# Varying an antibody Fv against Staphylococcus aureus SaurJH9_1481

The target was the UPF0346 protein SaurJH9_1481 from Staphylococcus aureus. Nothing was measured at the bench: all structures and binding effects were computed.

Target sequence: MKNYSFYQFVMTVRGRHDDKGRLAEEIFDDLAFPKHDDDFNILSDYIETHGDFTLPMSVFDDLYEEYTEWLKF

Starting Fv: VH: EVQLVQSGAEVKKPGESLKISCKGSGYSFSKLRIGWVRQMPGKGLEWMGMIYVGLGATRYSPSFQGQVTISADKSITTAYLQWSSLKASDTAMYYCARRDTETRDPIYAPWGQGTLVTVSS VL: DIVMTQTPLSSPVTLGQPASISCRSSQSLVRKNGYIQLSWLQQRPGQPPRLLIYKASDRASGVPDRFSGSGAGTDFTLKISRVEAEDVGVYYCMQTLKKPHTFGGGTKVEIK

Folding the sequences together gives this model.
């Protein structure tokens, strides 16, 4: 439906009381996060190698899959 | 328990195509990341690339970009490694391995049993 | 690419004696949160690689406690306290901090 970035989607996830919400806060707190990239491999590589990300990669994988479904609406 | 079972050994000639497989069991398909590793005869291990099976997203080592194709069929929990035109230098053992995504731990386990590919005239 | 350098290339060891394998990375493998992205693999003759150690020092399930890993930053060590016949094989360090993931050149452990 709309062409929003992954970062824009993550801003709607902030405040949830689950691991996705915690990852969203970590992403928000990272001032260098690539806010204008929505490519899975770029974002995955960034989270694997940068910042103080503490959540499992499966939380990112689930969040990204939710993003791809959210775009359809 | 996650297991990875690879397709059997292959004997091929230069210029032939080949697709070898790595079938997983015991885990959700949407969380499966599979890496491919080459071991040339008498040599060490080389990371070729990986795939996130749920979305089909692939990543290649620069040394292998354009040389092979990594793909998957999530309906049967299988990852593939494919050559369009084999060379004699492709003779090697090929392993698949699962990358764990349930922790921040950077592990590859389990490993498949390997597929020996022999390319000779 | 992160270069992984292993020494020695070959480690002939008397049965029951210790073995020590060194691995050095060209960059730190430590994330800001303290996680170390260094694994040790064992490849017995004719077998696929097997995970022994992850996070530099944590033993994988089913790995005997005679195997231990240590190190931080760029310098890592795998020790076998008392080598047994089943420990013959090639040992690799592997970094998974940055893609491409890279391996050390391997260290062959054999009984002399």
């Amino acid at each position: 439906m709309k062409n929003y970035s992954f970062y824009q989607f993550v801003m709607t996830v902030r405040g949830r009381h689950d691991d996705k919400g915690r990852l969203a806060e970590e992403i928000f707190d990272d001032l260098a996060f690539p806010k204008h990239d929505d490519d899975f491999n770029i974002l995955s590589d960034y989270i694997e190698t940068h910042g103080d990300f503490t959540l499992p990669m499966s939380v990112f994988d689930d969040l990204y899959e939710e993003y791809t479904e959210w775009l359809k609406f | 328990e996650v297991q990875l079972v690879q397709s059997g050994a292959e004997v091929k000639k230069p210029g032939e195509s080949l697709k070898i497989s790595c079938k997983g069991s015991g885990y959700s398909f949407s969380k499966l990341r599979i890496g491919w590793v080459r071991q040339m005869p008498g040599k060490g291990l080389e990371w070729m690339g990986m795939i996130y099976v749920g979305l089909g997203a692939t990543r290649y080592s620069p040394s292998f970009q354009g040389q092979v194709t990594i793909s998957a069929d999530k309906s049967i929990t299988t990852a593939y490694l494919q050559w369009s035109s084999l060379k004699a230098s492709d003779t090697a053992m090929y392993y698949c391995a699962r990358r764990d995504t349930e922790t921040r731990d950077p592990i590859y386990a389990p490993w498949g049993q390997g597929t020996l590919v022999t390319v000779s005239s | 690419d992160i270069v992984m350098t292993q020494t020695p290339l070959s480690s002939p060891v008397t049965l029951g004696q210790p073995a020590s394998i060194s691995c050095r990375s060209s960059q730190s493998l430590v994330r800001k949160n303290g996680y170390i992205q260094l694994s040790w693999l064992q490849q017995r003759p004719g077998q696929p690689p097997r995970l022994l150690i992850y996070k530099a020092s944590d033993r994988a399930s089913g790995v005997p406690d005679r195997f231990s890993g240590s190190g931080a930053g760029t310098d890592f060590t795998l020790k076998i306290s008392r080598v047994e016949a089943e420990d013959v094989g090639v040992y690799y360090c592997m970094q998974t901090l940055k893609k491409p993931h890279t391996f050390g050149g391997g260290t062959k452990v054999e009984i002399k």

Binder residues are marked HC (heavy chain) or LC (light chain), and unmarked residues belong to the target. Numbering is sequential along each chain and follows no antibody scheme.

The starting Fv sat on a largely helical, acidic surface. HC R33 formed salt bridges with E48 and D61, HC R59 with D45, HC R99 with E48, and LC K99 with D45 and E48. HC Y52, HC L55 and HC A57 gathered around F40. HC T101 lay against M57 and S58, HC R104 reached the loop from F53 to P56, and LC R31 hydrogen-bonded to the E48 backbone. This design was the first baseline.

1. LC K32S+N33D+A56G was predicted to boost binding and became the baseline. LC K32 had rested against D52, whereas the serine hydrogen-bonded to the backbone of T49 and G51. LC D33 settled against G51, and HC R104 gained a bond to the H50 backbone. LC position 56 had no stable contact in either form. A short polar side chain may suit this loop's backbone, but no single mutation can take the credit.

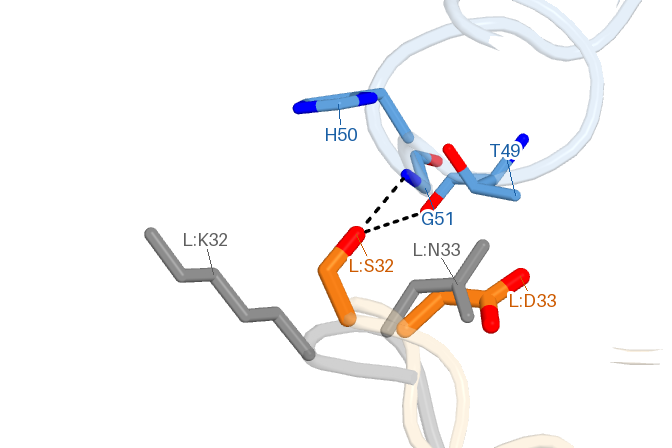
LC K32S+N33D beside target T49, H50 and G51, with the old binder overlaid on the new pose, old side chains gray, new ones orange and target residues blue. In every panel, a dashed line is a polar contact in that particular model; the description keeps to bonds found in a majority of the models.

2. With LC Y35T, predicted affinity rose, and the mutation was kept. Neither residue held a lasting contact with the target. Elsewhere, HC T103 gained a main-chain hydrogen bond with M57, while HC R104 came away from L55. Removing the bulky ring may have let neighboring loops settle differently.

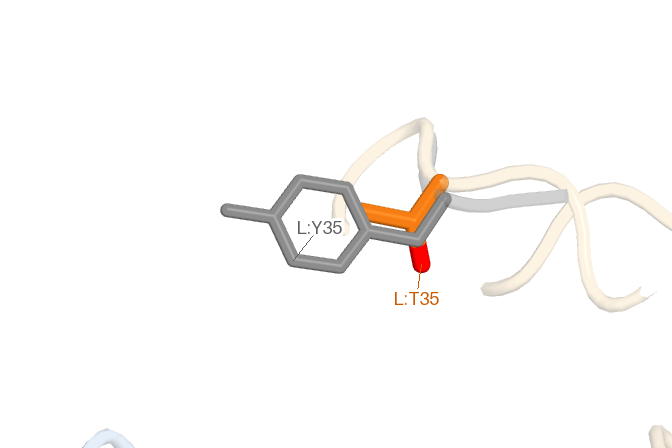
LC Y35T, with no target residue near enough to draw.

3. HC T58L+R104F sent computed binding down, so the baseline stood. HC R104 had hydrogen-bonded to the backbone of I47, E48, H50 and F53. Phenylalanine, which has no side-chain donor, instead lay against I47, F53, L55, P56 and M57. HC position 58 kept its backbone bond to N41, but HC T101 lost a bond to S58. The added nonpolar contact may not have repaid the lost bonds, though the leucine could also have contributed.

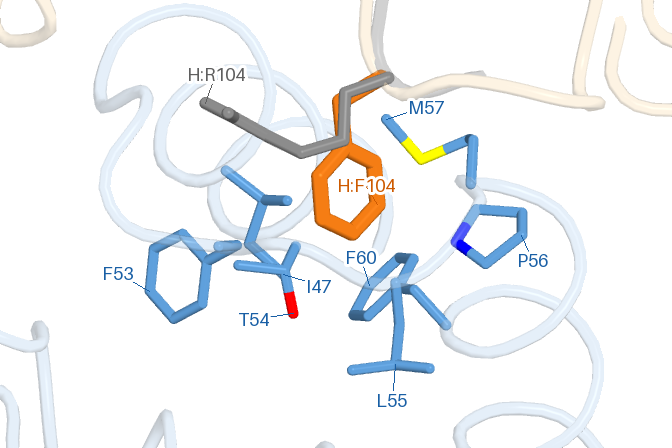
HC R104F among target I47, F53, L55, P56 and M57.

4. LC Q37L left predicted affinity about level and was not adopted. Neither glutamine nor leucine engaged the target consistently, so exchanging an amide for a hydrocarbon had little to act on at the interface.

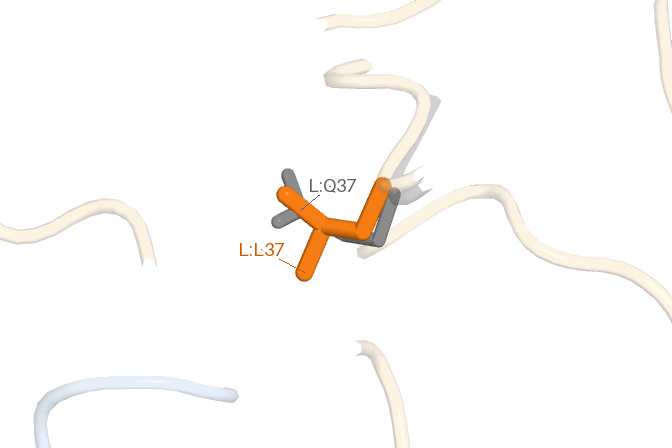
LC Q37L, with no target residue within drawing range.

5. HC R33T was predicted to diminish binding and was dropped. The arginine had leaned on F40, hydrogen-bonded to S44 and paired with D61, and threonine kept none of this. HC Y52 gained a bond to S44, but both it and HC K31 lost their hold on E65. The site probably needs a long, positively charged side chain to span the aromatic ring and the acid.

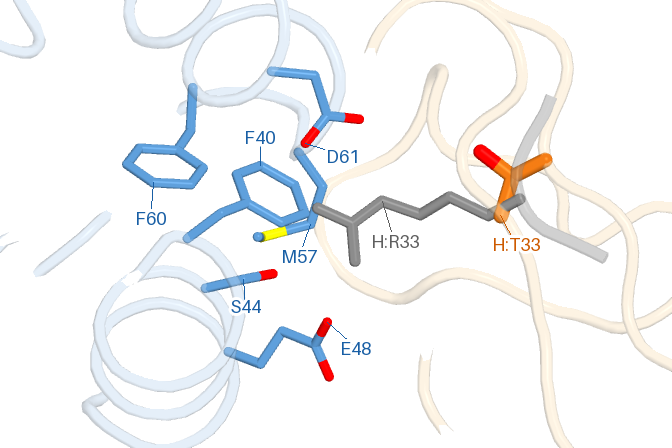
HC R33T facing target F40, S44, E48 and D61.

6. After HC T101S, computed binding hardly moved, and threonine stayed. Serine preserved the backbone hydrogen bonds with M57 and S58, giving up only the packing against M57. This suggests that the main chain mattered more here than threonine's methyl group.

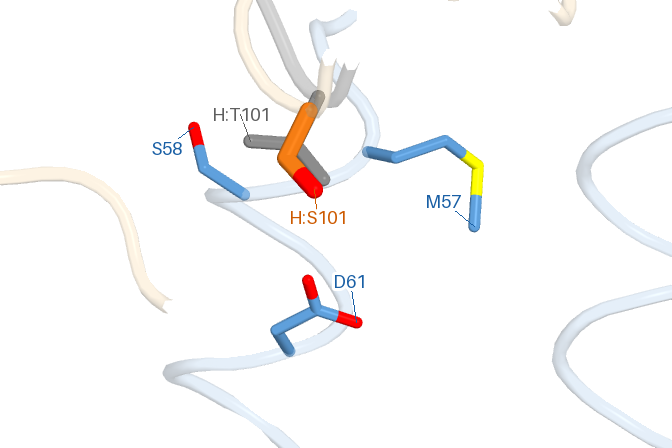
HC T101S next to target M57, S58 and D61.

7. With LC Q37L+L97F, predicted affinity rose slightly, making the pair part of the baseline. LC L37 now grazed E48 and T49, and LC F97 brushed T49 as lightly as the leucine before it. Since LC Q37L alone had been neutral, the phenylalanine or the combination may have been responsible. Such faint contacts do not explain the gain.

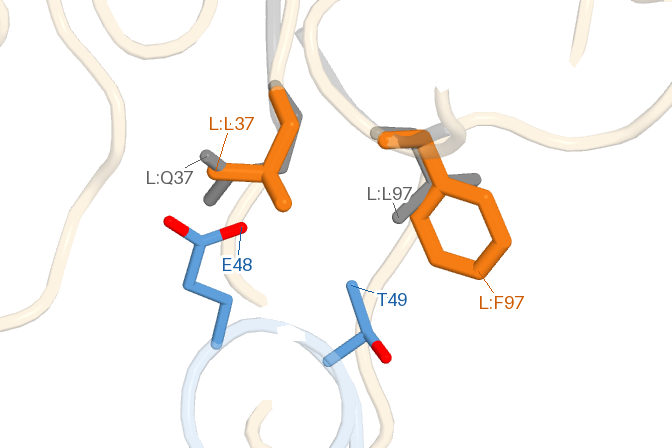
LC Q37L+L97F near target E48 and T49.

8. For HC Y52K+R104S, computed binding went down, and neither mutation was kept. Lysine still touched F40 and D61, and it replaced the tyrosine's hydrogen bond to E65 with a salt bridge. Serine lost the arginine's bonds to the I47 and F53 backbone, and HC T103 lost its bond with M57. A looser HC CDR3 loop is a plausible cause, but the cost of removing the tyrosine ring cannot be separated from it.

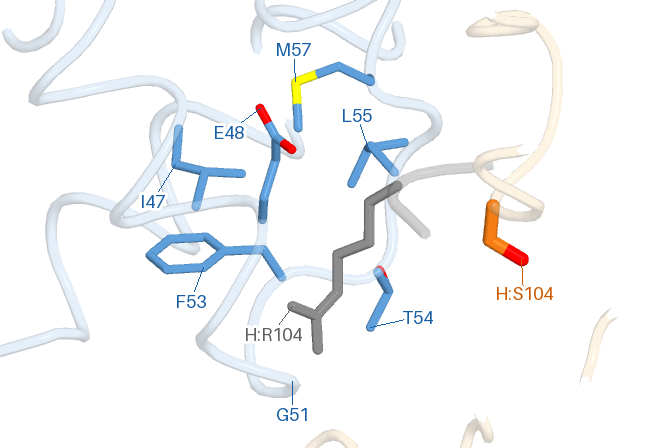
HC R104S with target I47, E48, G51, F53 and M57.

9. HC R33L+T58L+T101V made predicted affinity fall steeply, and the baseline was retained. Leucine at HC position 33 lost the arginine's contacts with F40, S44, M57 and D61, while HC Y52 slipped off F40 and E65. HC L58 kept the backbone bond to N41, and HC V101 held S58 but let go of M57. The result echoed trial 5 and pointed toward the missing arginine, although the other mutations may have deepened the loss.

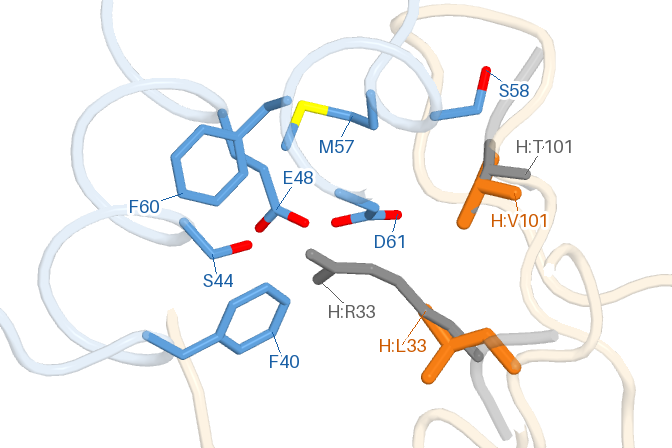
HC R33L+T101V opposite target F40, S44, M57, S58 and D61.

10. LC D58T+K99Y made no clear difference to computed binding and was set aside. LC position 58 had no steady partner before or after. Tyrosine replaced the lysine's salt bridges to D45 and E48 with packing on both and a hydrogen bond to E48, while HC R33 picked up a salt bridge with E48. These exchanges may have roughly cancelled.

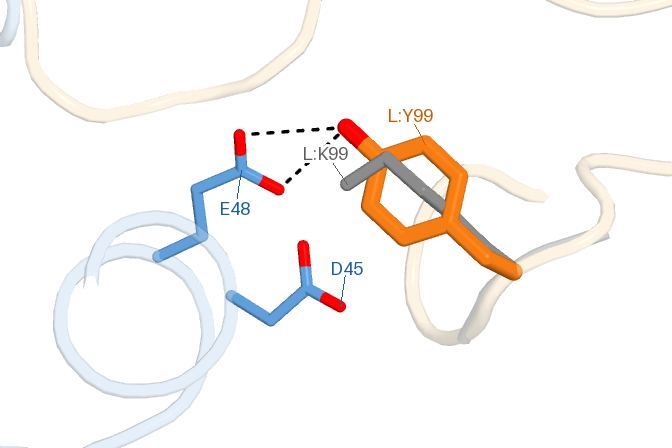
LC K99Y alongside target D45 and E48.

11. HC D100I was predicted to boost binding and joined the baseline. Neither side chain made a sustained contact with the target, so the contacts offer no explanation. One possibility is that removing a negative charge eased the approach to an acidic surface. Another is that isoleucine steadied the shape of the HC CDR3 loop.

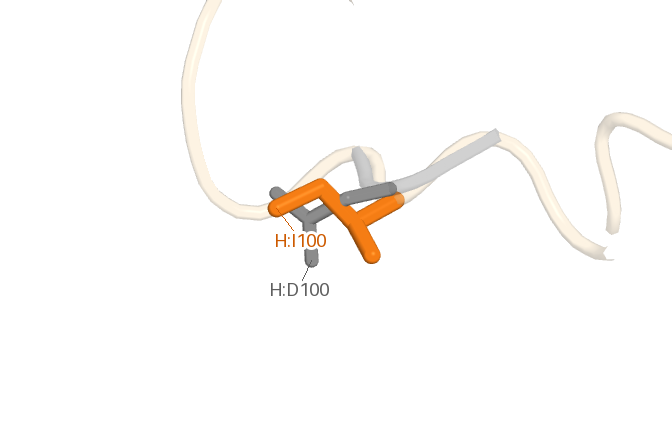
HC D100I, with no target residue close enough to show.

12. With HC R59K, predicted affinity held about steady, and arginine remained. It had pressed against N41 and formed a salt bridge with D45, whereas lysine only skimmed N41. LC K99 gained packing on D45, which may have cushioned the loss. A salt bridge seen in a model does not always contribute much.

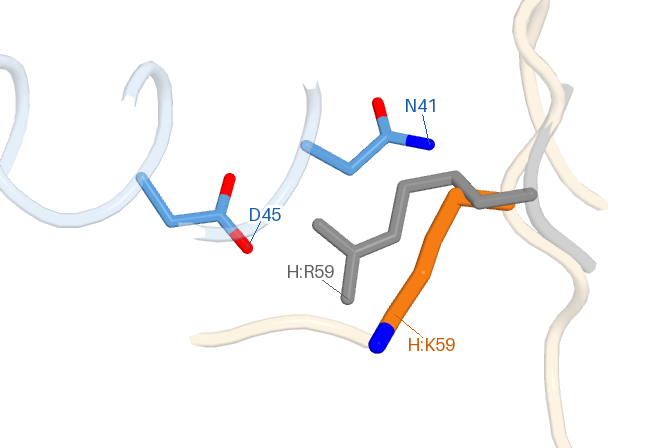
HC R59K near target N41 and D45.

13. HC A57F+T101V+R104V left computed binding essentially unchanged and was not carried forward. HC F57 kept contact with F40 and reached Y64, while HC L55 lost both. HC V101 preserved the threonine's contacts with M57 and S58. HC V104 touched only I47, giving up the arginine's bonds to the target backbone. Either those bonds were dispensable here or another mutation, perhaps the phenylalanine, compensated.

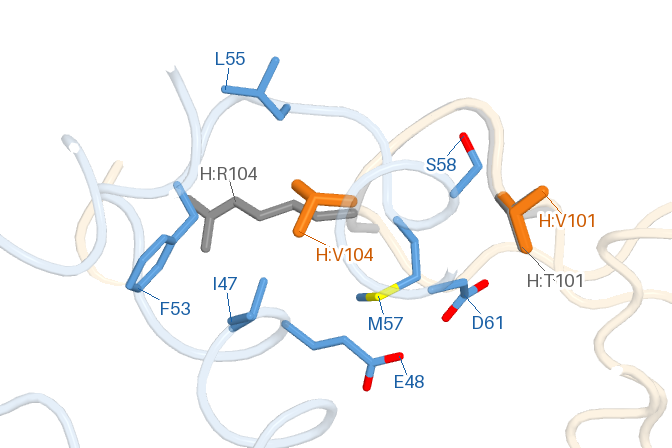
HC T101V+R104V beside target I47, F53, M57 and S58.

14. HC Y52F+G54N was predicted to have little effect on binding, so the baseline stayed. Phenylalanine lost the hydrogen bond to E65 but still lay against F40, D61 and E65. Asparagine, like the glycine before it, scarcely reached E65. The ring at HC position 52 therefore seemed able to serve without its hydroxyl.

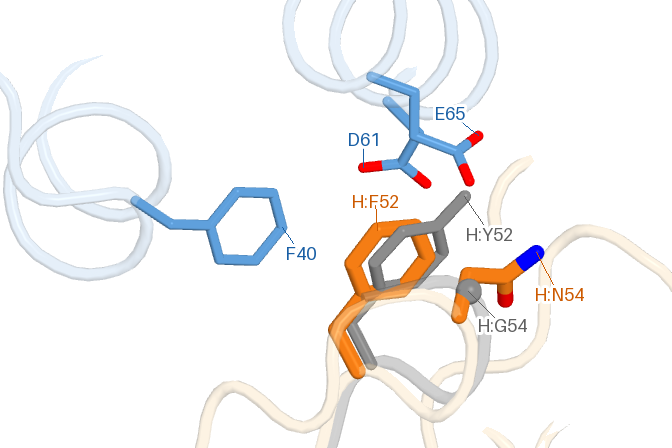
HC Y52F+G54N with target F40, D61 and E65.

The best design of the series was the baseline set in trial 11, carrying LC K32S+N33D+Y35T+Q37L+A56G+L97F and HC D100I. Its predicted binding was far better than that of the start, and its interface was modelled with confidence.

Final Fv: VH: EVQLVQSGAEVKKPGESLKISCKGSGYSFSKLRIGWVRQMPGKGLEWMGMIYVGLGATRYSPSFQGQVTISADKSITTAYLQWSSLKASDTAMYYCARRITETRDPIYAPWGQGTLVTVSS VL: DIVMTQTPLSSPVTLGQPASISCRSSQSLVRSDGTILLSWLQQRPGQPPRLLIYKGSDRASGVPDRFSGSGAGTDFTLKISRVEAEDVGVYYCMQTFKKPHTFGGGTKVEIK

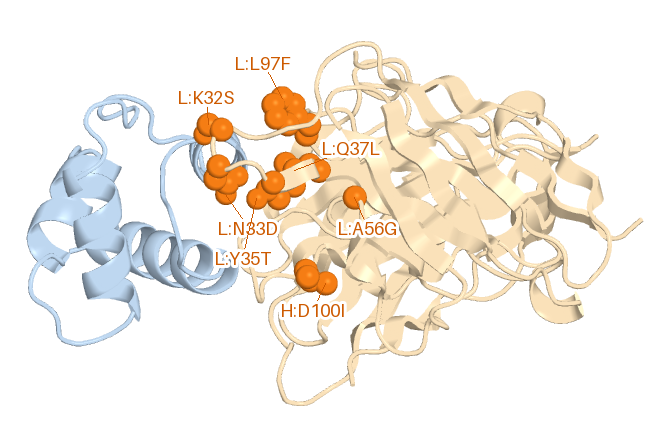
The whole final complex, with the target pale blue, the binder pale orange and side chains that differ from the start shown as orange spheres.

Against this target, the predictions favored positive charges facing the acidic helices. HC R33 had the strongest support: it joined F40, S44, M57 and D61, and both variants that replaced it lost predicted affinity. Around it, HC R59, HC R99 and LC K99 covered D45 and E48, HC K31 paired with D62 and E65, and the framework residue HC K74 also reached E65. Some of these salt bridges appeared replaceable, since lysine at HC position 59 and tyrosine at LC position 99 were tolerated.

The predictions also favored an aromatic ring at HC position 52 against F40, and an HC CDR3 backbone placed to bond with M57 and S58. Threonine, serine and valine could each supply those bonds at HC position 101. Arginine was the safest choice at HC position 104, where it donated hydrogen bonds to the target backbone, though valine was tolerated in one combination.

The predicted gains came at the rim or away from direct contact, in designs with small polar residues at LC positions 32, 33 and 35 and isoleucine in place of aspartate at HC position 100. The changes to avoid were a shorter, uncharged residue at HC position 33 and the combinations HC T58L+R104F and HC Y52K+R104S.